# Editing a minibinder against pseudoazurin

Target, pseudoazurin: MKKYLFLLLFAAGSAFAANHEVKMLDNGADGSMVFEPGFLKVQPGDTVTFKPTNKGHWVQSKALPKGAKEFLSAEDKEFTVKLDKEGVYVYTCPPHRTMNMNGIIQVGKAANKAEAQAMVDEMERRSMQNKGRLKKYMQQVK

Starting binder: MTPEEREAALLALIDFTNDILDYLKVGGKTSEAKVVELLEEGFQNEEIQEIAKKRIKEIFREIAKQ

Co-folded model of the target and the binder:
């Protein structure tokens, strides 16, 4: 019987990028007008899909690590972003920002943690309902 | 409403209206009536609501000129 041709080694580095889902909800575990999960930790190269489970929502980036591209989705559209740059991504649902419909994705190391914290502090101050929600998510950034 | 709370609400209004303007500038679809409904849901102080409605009306007028 013949040689074991280890062409398998060429496929051994096939750690595929994961896709993660975030629901856009009128009501969730963390209250009204909420992204679920509100905090998500992923790896560089992963994708995140925002699911319009309820109507009336879209996504806009507010703070990004250096070199990351801003994103702004259409209302009621499933929206997928690929997250290649390490750091903390802070985002909002613009029609519901005053109800603290905000979220955080950490991609690998939190390279821009201080800048993201400053944005979170501003967004919390300017939320009229669900106060403290984004602060709790930011506390999960390690 | 304290002076600090009023300041925070006015800044929140600026942020809200800037985000709506950003959406409209890239071809996002919404109406003045829907935006007024959203601001009434988000801002529960009547003085702040009236300031916001005036600003929203101005935004939609300016978009309509383009």
């Amino acid at each position: 019987m013949k040689k074991y041709l280890f062409l398998l080694l060429f496929a051994a580095g096939s750690a595929f990028a994961a896709n993660h889902e975030v629901k856009m909800l009128d009501n969730g575990a963390d209250g009204s007008m909420v992204f679920e999960p509100g905090f998500l930790k992923v790896q560089p190269g992963d994708t995140v899909t925002f699911k319009p489970t309820n109507k009336g929502h879209w996504v806009q980036s507010k703070a990004l690590p250096k070199g990351a591209k801003e994103f702004l989705s259409a209302e009621d559209k499933e929206f997928t972003v690929k997250l290649d740059k390490e750091g903390v991504y802070v985002y909002t649902c613009p029609p519901h920002r005053t109800m603290n419909m905000n979220g955080i994705i950490q991609v690998g190391k939190a390279a821009n943690k201080a800048e993201a914290q400053a944005m979170v502090d501003e967004m919390e101050r300017r939320s009229m309902q669900n106060k403290g929600r984004l602060k709790k998510y930011m506390q999960q950034v390690k | 409403m304290t002076p600090e709370e009023r300041e925070a609400a006015l800044l929140a209004l600026i942020d809200f209206t800037n985000d709506i303007l950003d959406y409209l500038k890239v071809g996002g679809k919404t109406s003045e009536a829907k935006v007024v409904e959203l601001l009434e849901e988000g801002f529960q102080n009547e003085e702040i609501q009236e300031i916001a409605k005036k600003r929203i009306k101005e935004i939609f007028r300016e978009i309509a000129k383009q």

Every structure and every change in binding described here is a prediction, not a measurement.

## Isoleucine in place of Leu11, tyrosine in place of Phe43

With isoleucine in place of the binder's Leu11 and tyrosine in place of its Phe43, predicted target engagement falls far below that of the starting design. Leu11, on the first helix, lies against the target's Arg126, and Phe43, in a loop, rests on the target's Thr98. The candidate has no reliable modelled pose, and the loss cannot be assigned to either edit. Neither is kept.

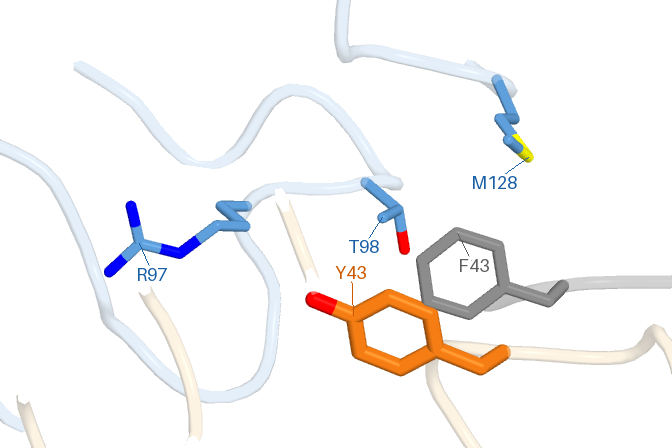
Tyrosine (orange) in place of Phe43 (gray), with the target's Arg97, Thr98 and Met128 in blue. Throughout, dashed lines are the polar contacts of just the one model drawn; the discussion ignores those that don't recur across predictions.

## Leucine in place of Lys34

With leucine in place of Lys34, interaction with the target is expected to be disfavoured. The lysine reaches from the binder's second helix to form a salt bridge with the target's Glu75. Leucine has no charge to offer, a plausible cause, although the modelled complex is too uncertain to confirm it. Lys34 stays.

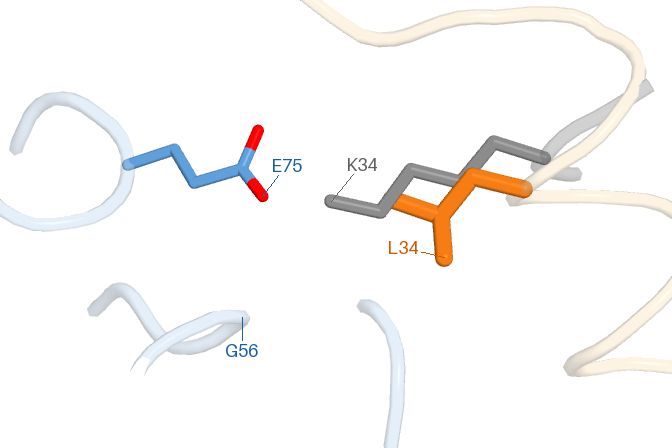
Leucine in place of Lys34, beside the target's Gly56 and Glu75.

## Aspartate in place of Glu41

The candidate with aspartate in place of Glu41 parallels the starting design in predicted binding. Glu41, on the second helix, touches the target's Met99 and makes a backbone hydrogen bond to the target's Gln129. The shorter aspartate keeps that bond but loses Met99, suggesting that this packing adds little. The edit is not carried forward.

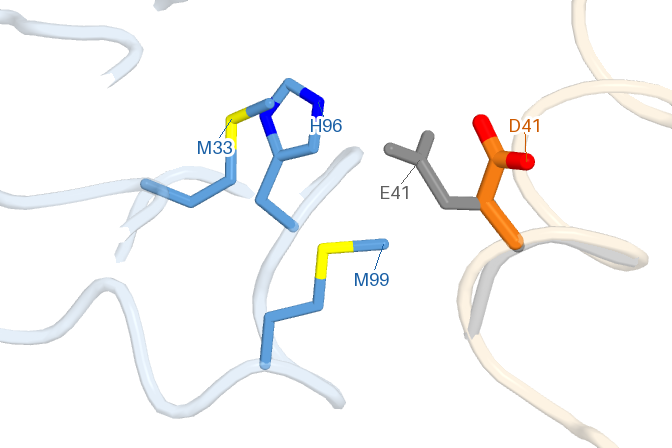
Aspartate in place of Glu41, with the target's Met33, His96 and Met99.

## Lysine in place of Asp22

I'd call lysine in place of Asp22 neutral for predicted binding. On the first helix, the aspartate hydrogen bonds to the target's Gln60, whereas the longer, positive lysine pairs with the target's Glu70. The exchange appears to be roughly even, and the starting design remains the best so far.

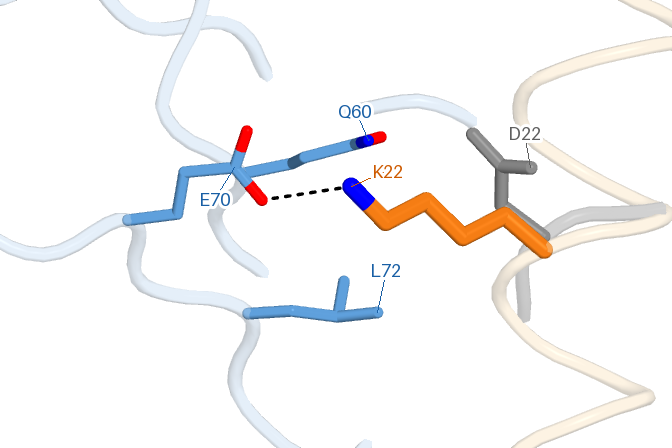
Lysine in place of Asp22, near the target's Gln60, Glu70 and Leu72.

## Isoleucine in place of Ala8

With isoleucine in place of Ala8, predicted affinity goes up sharply. The alanine, on the first helix, only grazes the target's Arg125, Arg126 and Met128. Isoleucine is large enough to settle against Arg125. Arginine has a hydrocarbon stretch behind its charged tip, which may explain why a nonpolar neighbour suits it. Although the binder's Asp15 stops packing against the target's Arg126, this candidate becomes the best design so far.

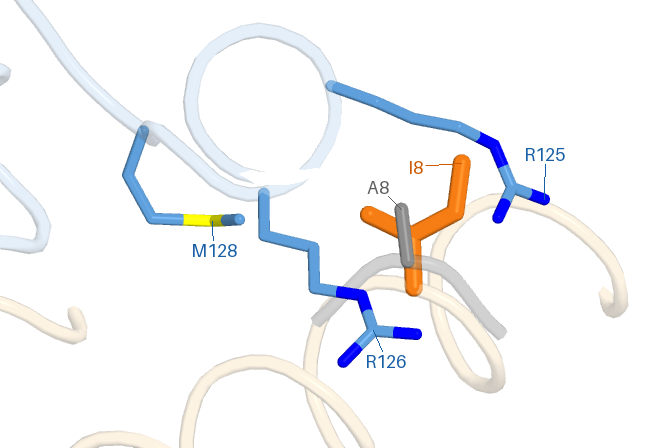
Isoleucine in place of Ala8, with the target's Arg125, Arg126 and Met128.

## Leucine in place of Ala12, glutamate in place of Lys34

Leucine in place of Ala12, together with glutamate in place of Lys34, greatly reduces computed target engagement. Ala12, on the first helix, sits against the target's Arg126, where leucine may be too bulky. Glutamate at position 34 would replace a salt bridge to the target's Glu75 with like charges. With no dependable pose, both explanations are inferences, and both edits are dropped.

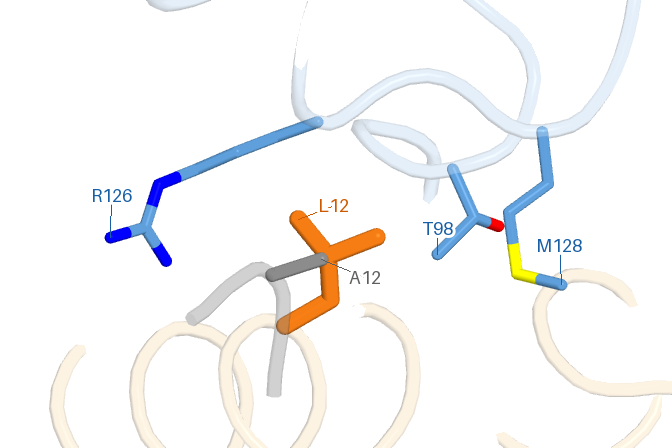
Leucine in place of Ala12, among the target's Thr98, Arg126 and Met128.

## Glutamine in place of Asp19

With glutamine in place of Asp19, the interaction is predicted to be strongly disfavoured. From the first helix, Asp19 forms salt bridges with the target's Lys62 and Arg97 and nestles against its Pro94 and Arg97. The candidate cannot be placed confidently on the target. Glutamine is longer and uncharged, so it probably fails to complement this basic patch. Asp19 stays.

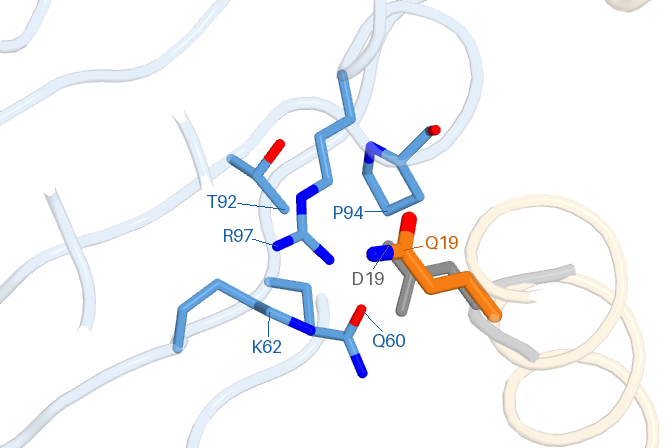
Glutamine in place of Asp19, with target residues including Lys62, Pro94 and Arg97.

## Phenylalanine in place of Leu11

The candidate with phenylalanine in place of Leu11 underperforms the best design so far by a wide margin in predicted binding. Both side chains lie against the target's Arg126, and the binder's Asp15 even regains its packing there. The contacts do not explain the loss, and leucine is retained.

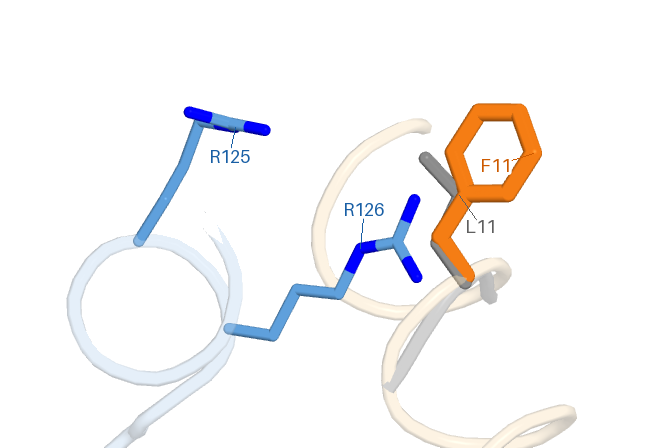
Phenylalanine in place of Leu11, beside the target's Arg125 and Arg126.

## Valine in place of Tyr23, leucine in place of Phe43

I'd call valine in place of Tyr23 plus leucine in place of Phe43 a heavy loser for predicted binding. Tyr23, on the first helix, contacts the target's Trp58 and Ala74 and hydrogen bonds to the backbone of its Glu75. Phe43 rests on the target's Thr98. Removing the aromatic rings plausibly costs both reach and packing, but no trustworthy pose emerges and the effects cannot be separated. Neither edit is kept.

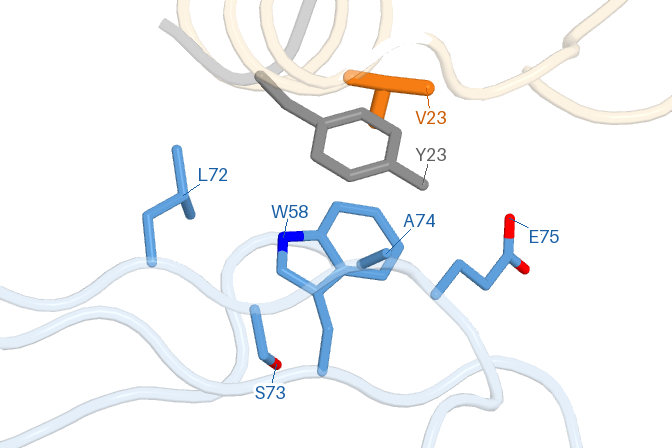
Valine in place of Tyr23, with target residues including Trp58, Ala74 and Glu75.

## Methionine in place of Tyr23

With methionine in place of Tyr23, predicted affinity goes down steeply. Methionine still touches the target's Trp58, but loses Ala74 and the hydrogen bond to the Glu75 backbone. Other contacts shift too: the binder's Ile8 gains the target's Arg126, for example, while Leu11 and Ala12 lose it. Tyrosine's rigid ring and hydroxyl may help seat the whole helix, and it stays.

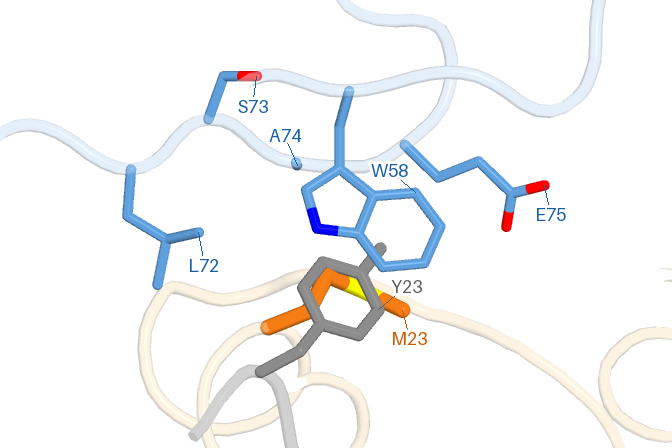
Methionine in place of Tyr23, with target residues including Trp58, Ala74 and Glu75.

## Tryptophan in place of Leu38

Tryptophan in place of Leu38 greatly improves modelled target engagement. The leucine, on the second helix, contacts the target's Pro95 and His96. Tryptophan gives up His96, keeps Pro95 and extends to the target's Trp58 and Glu75, while the binder's Glu41 gains a hydrogen bond to His96. The broad indole ring seems to span target loops that leucine cannot. The best design so far now carries Ile8 and Trp38.

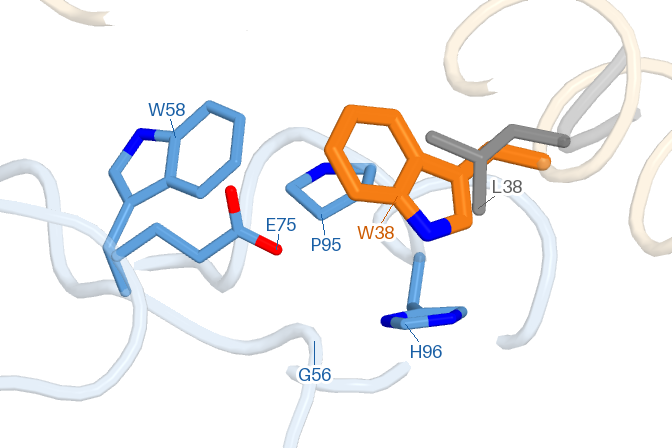
Tryptophan in place of Leu38, among the target's Gly56, Trp58, Glu75, Pro95 and His96.

## Lysine in place of Asp22, glycine in place of Ala52

With lysine in place of Asp22 and glycine in place of Ala52, interaction with the target is expected to be favoured. Lysine again trades the target's Gln60 for a salt bridge with Glu70. Position 52, on the third helix, has no consistent target contact before or after. Elsewhere, the binder's Thr30, Trp38 and Gly42 gain contacts with the target's Glu75, Gly56 and Thr98, respectively, while its Tyr23 and Val26 ease off the target's Ala74 and Leu72.

Lysine alone is neutral in the starting design, so the gain could come from glycine, from the pair, or from lysine in its new setting. Both edits are carried forward.

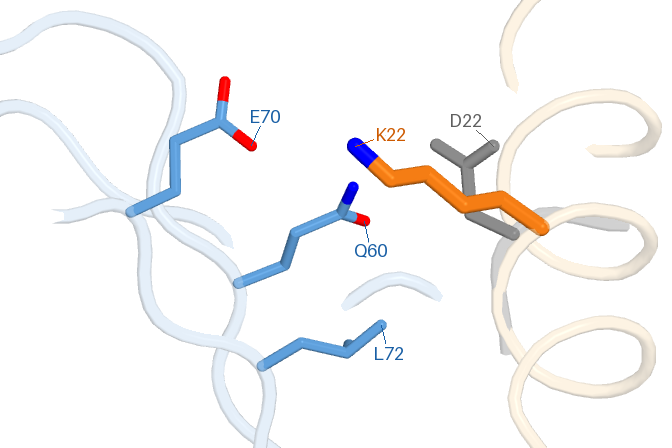
Lysine in place of Asp22, with the target's Gln60, Glu70 and Leu72.

## Tyrosine in place of Gln44

The candidate with tyrosine in place of Gln44 falls far short of the best design so far in predicted binding. The glutamine, in a binder loop, only brushes the target's Gln129, whereas tyrosine packs against it and adds a hydrogen bond. Meanwhile, the binder's Tyr23 regains the target's Ala74, and its Asp19 loses packing against the target's Arg97. That loss may matter, but the contacts give no clear account of so large a drop. Gln44 stays.

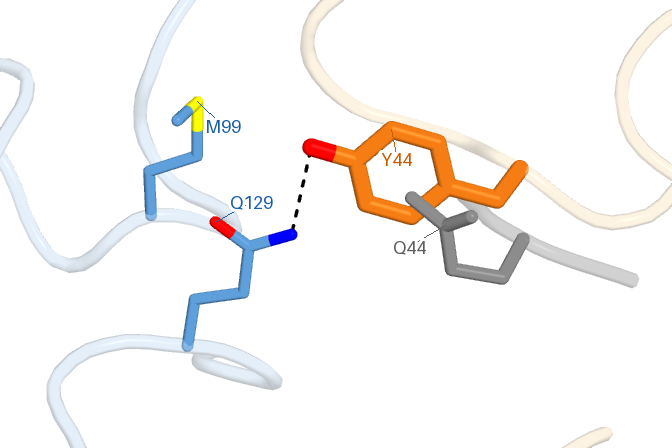
Tyrosine in place of Gln44, near the target's Met99 and Gln129.

## Methionine in place of Glu41

I'd call methionine in place of Glu41 neutral for computed binding. Glutamate's hydrogen bond to the target's His96 gives way to nonpolar contact with its Met99, and the backbone bond to its Gln129 survives. Either side chain seems to serve, so the edit is not adopted.

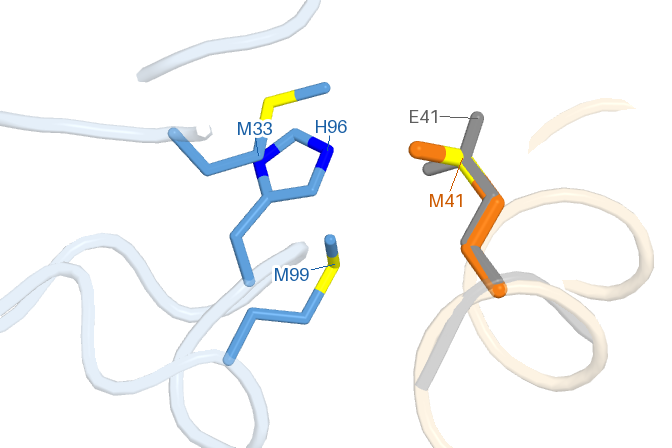
Methionine in place of Glu41, beside the target's Met33, His96 and Met99.

## Tyrosine in place of Trp38, methionine in place of Glu41

With tyrosine in place of Trp38 and methionine in place of Glu41, predicted affinity stays about the same. Tyrosine loses the target's Trp58 but keeps Gly56 and Pro95, adds His96 and hydrogen bonds to Glu75. Methionine gives up the hydrogen bond to His96 and lies against the target's Met33 and Met99. Since methionine alone is neutral, tyrosine looks like a fair substitute for tryptophan here. Neither edit is carried forward.

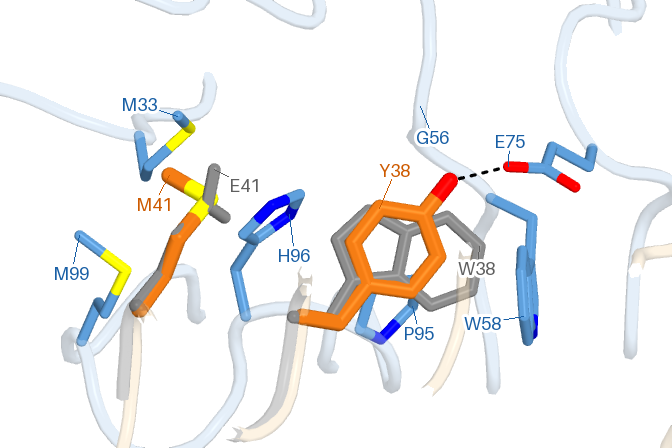
Tyrosine in place of Trp38 and methionine in place of Glu41, with target residues including Trp58, Glu75, Pro95 and Met99.

## Asparagine in place of Asp19, arginine in place of Tyr23

Asparagine in place of Asp19, combined with arginine in place of Tyr23, sharply reduces predicted target engagement. Asparagine lacks the charge that pairs with the target's Lys62 and Arg97, and arginine lacks the ring that meets its Trp58. No convincing pose is found. Either edit could be responsible, given the earlier losses at both positions, and both are dropped.

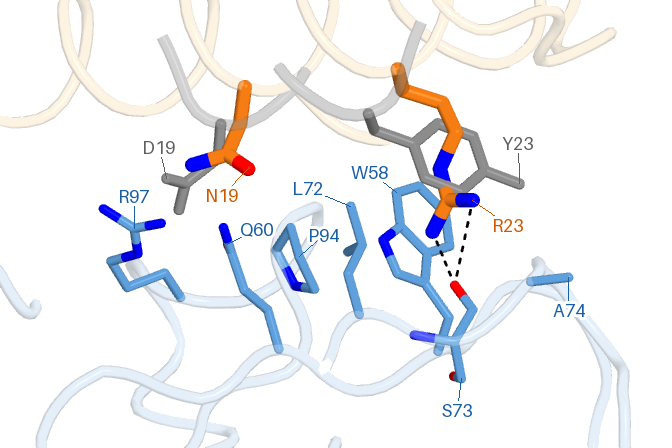
Asparagine in place of Asp19 and arginine in place of Tyr23, with target residues including Trp58, Pro94 and Arg97.

## Leucine in place of Val26

With leucine in place of Val26, the interaction is expected to be essentially unaffected. From the first helix, either side chain only skims the target's Leu72, so the extra carbon apparently finds nothing useful to do. Valine stays.

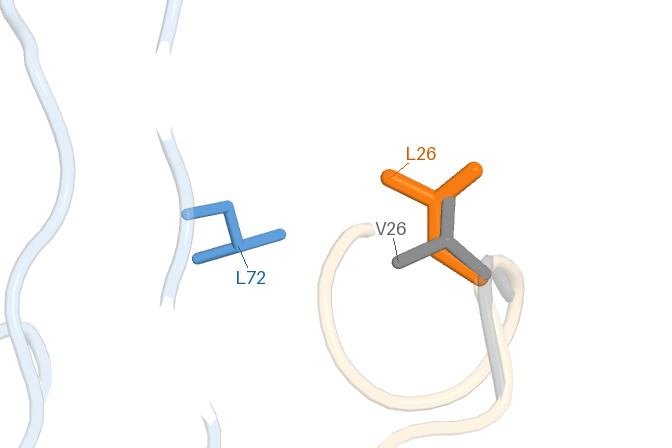
Leucine in place of Val26, near the target's Leu72.

## Leucine in place of Ile20, histidine in place of Glu41

The candidate with leucine in place of Ile20 and histidine in place of Glu41 parallels the best design so far in modelled binding. Leucine loses isoleucine's contact from the first helix to the target's Trp58. Histidine loses the hydrogen bond to the target's His96 but keeps the backbone bond to Gln129. The lost contacts may be minor, or offset as the binder's Tyr23 picks up the target's Leu72. Neither edit is kept.

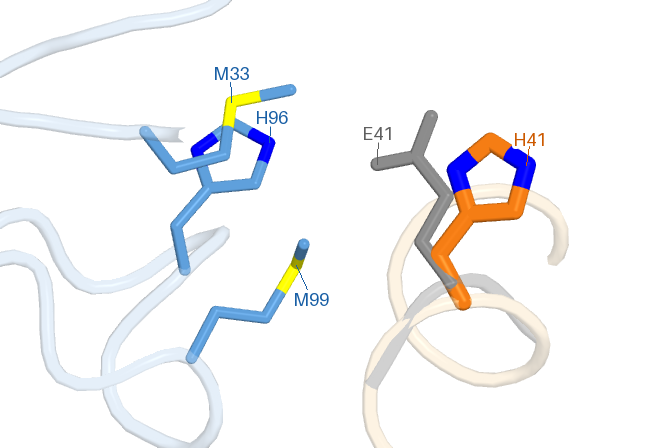
Histidine in place of Glu41, with the target's Met33, His96 and Met99.

## Glutamate in place of Ala12, tyrosine in place of Glu41

I'd call glutamate in place of Ala12 plus tyrosine in place of Glu41 a big loser for predicted binding. Where alanine touches only the target's Arg126, glutamate forms salt bridges with Arg97 and Arg126. However, the binder's Asp15 loses its salt bridge and packing with Arg97, and its Leu11 loses Arg126, so the new acid may displace existing partners. Tyrosine reaches the target's Met33 and Met99 but forfeits the hydrogen bonds to His96 and Gln129. Either change could be costly, and neither is kept.

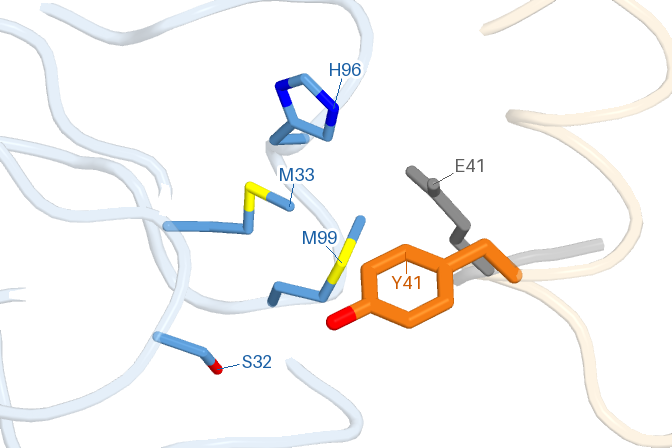
Tyrosine in place of Glu41, among the target's Ser32, Met33, His96 and Met99.

## The final design

The best design overall carries isoleucine in place of Ala8, lysine in place of Asp22, tryptophan in place of Leu38 and glycine in place of Ala52. Its predicted binding is far better than the starting design's, and its interface is modelled with confidence.

Final binder: MTPEEREIALLALIDFTNDILKYLKVGGKTSEAKVVEWLEEGFQNEEIQEIGKKRIKEIFREIAKQ

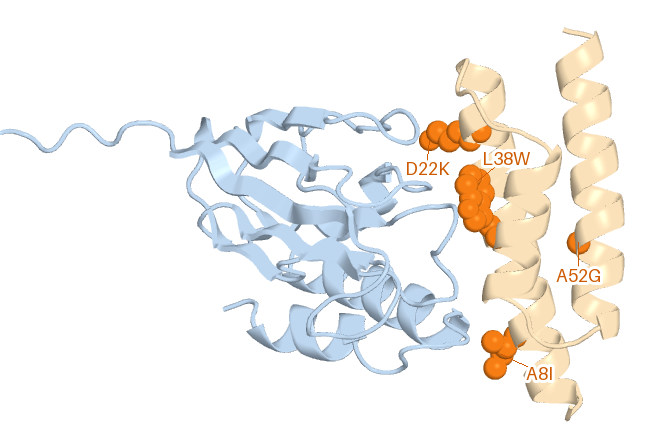
The final complex, with the target in pale blue, the binder in pale orange and side chains that differ from the start as orange spheres.

## What pseudoazurin wants from a binder

The predictions favour matching charges. Keep the binder's Asp19 against the target's Lys62 and Arg97, and the binder's Lys34 against the target's Glu75. The binder's Asp15, never edited, pairs with the target's Arg97 and Arg126. Its Lys22 reaches the target's Glu70, though a benefit appears only in the candidate that also introduces Gly52.

They also favour well-placed bulk on the binder: isoleucine at position 8 against the target's Arg125, tyrosine at 23 against the target's Trp58 and Glu75 backbone, and a large aromatic at 38 over the target's Pro95. Binder position 26 accepts valine or leucine, and position 41 accepts several side chains, all of which preserve its backbone bond to the target's Gln129.

The predictions argue against neutralising the binder's Asp19 or Lys34, replacing its Tyr23, or putting phenylalanine at 11 or tyrosine at 44. Keeping Ala12 and Phe43 is the cautious choice, although the evidence comes only from paired edits. Judge any new contact by what it displaces, since added salt bridges and hydrogen bonds can accompany much weaker predicted binding.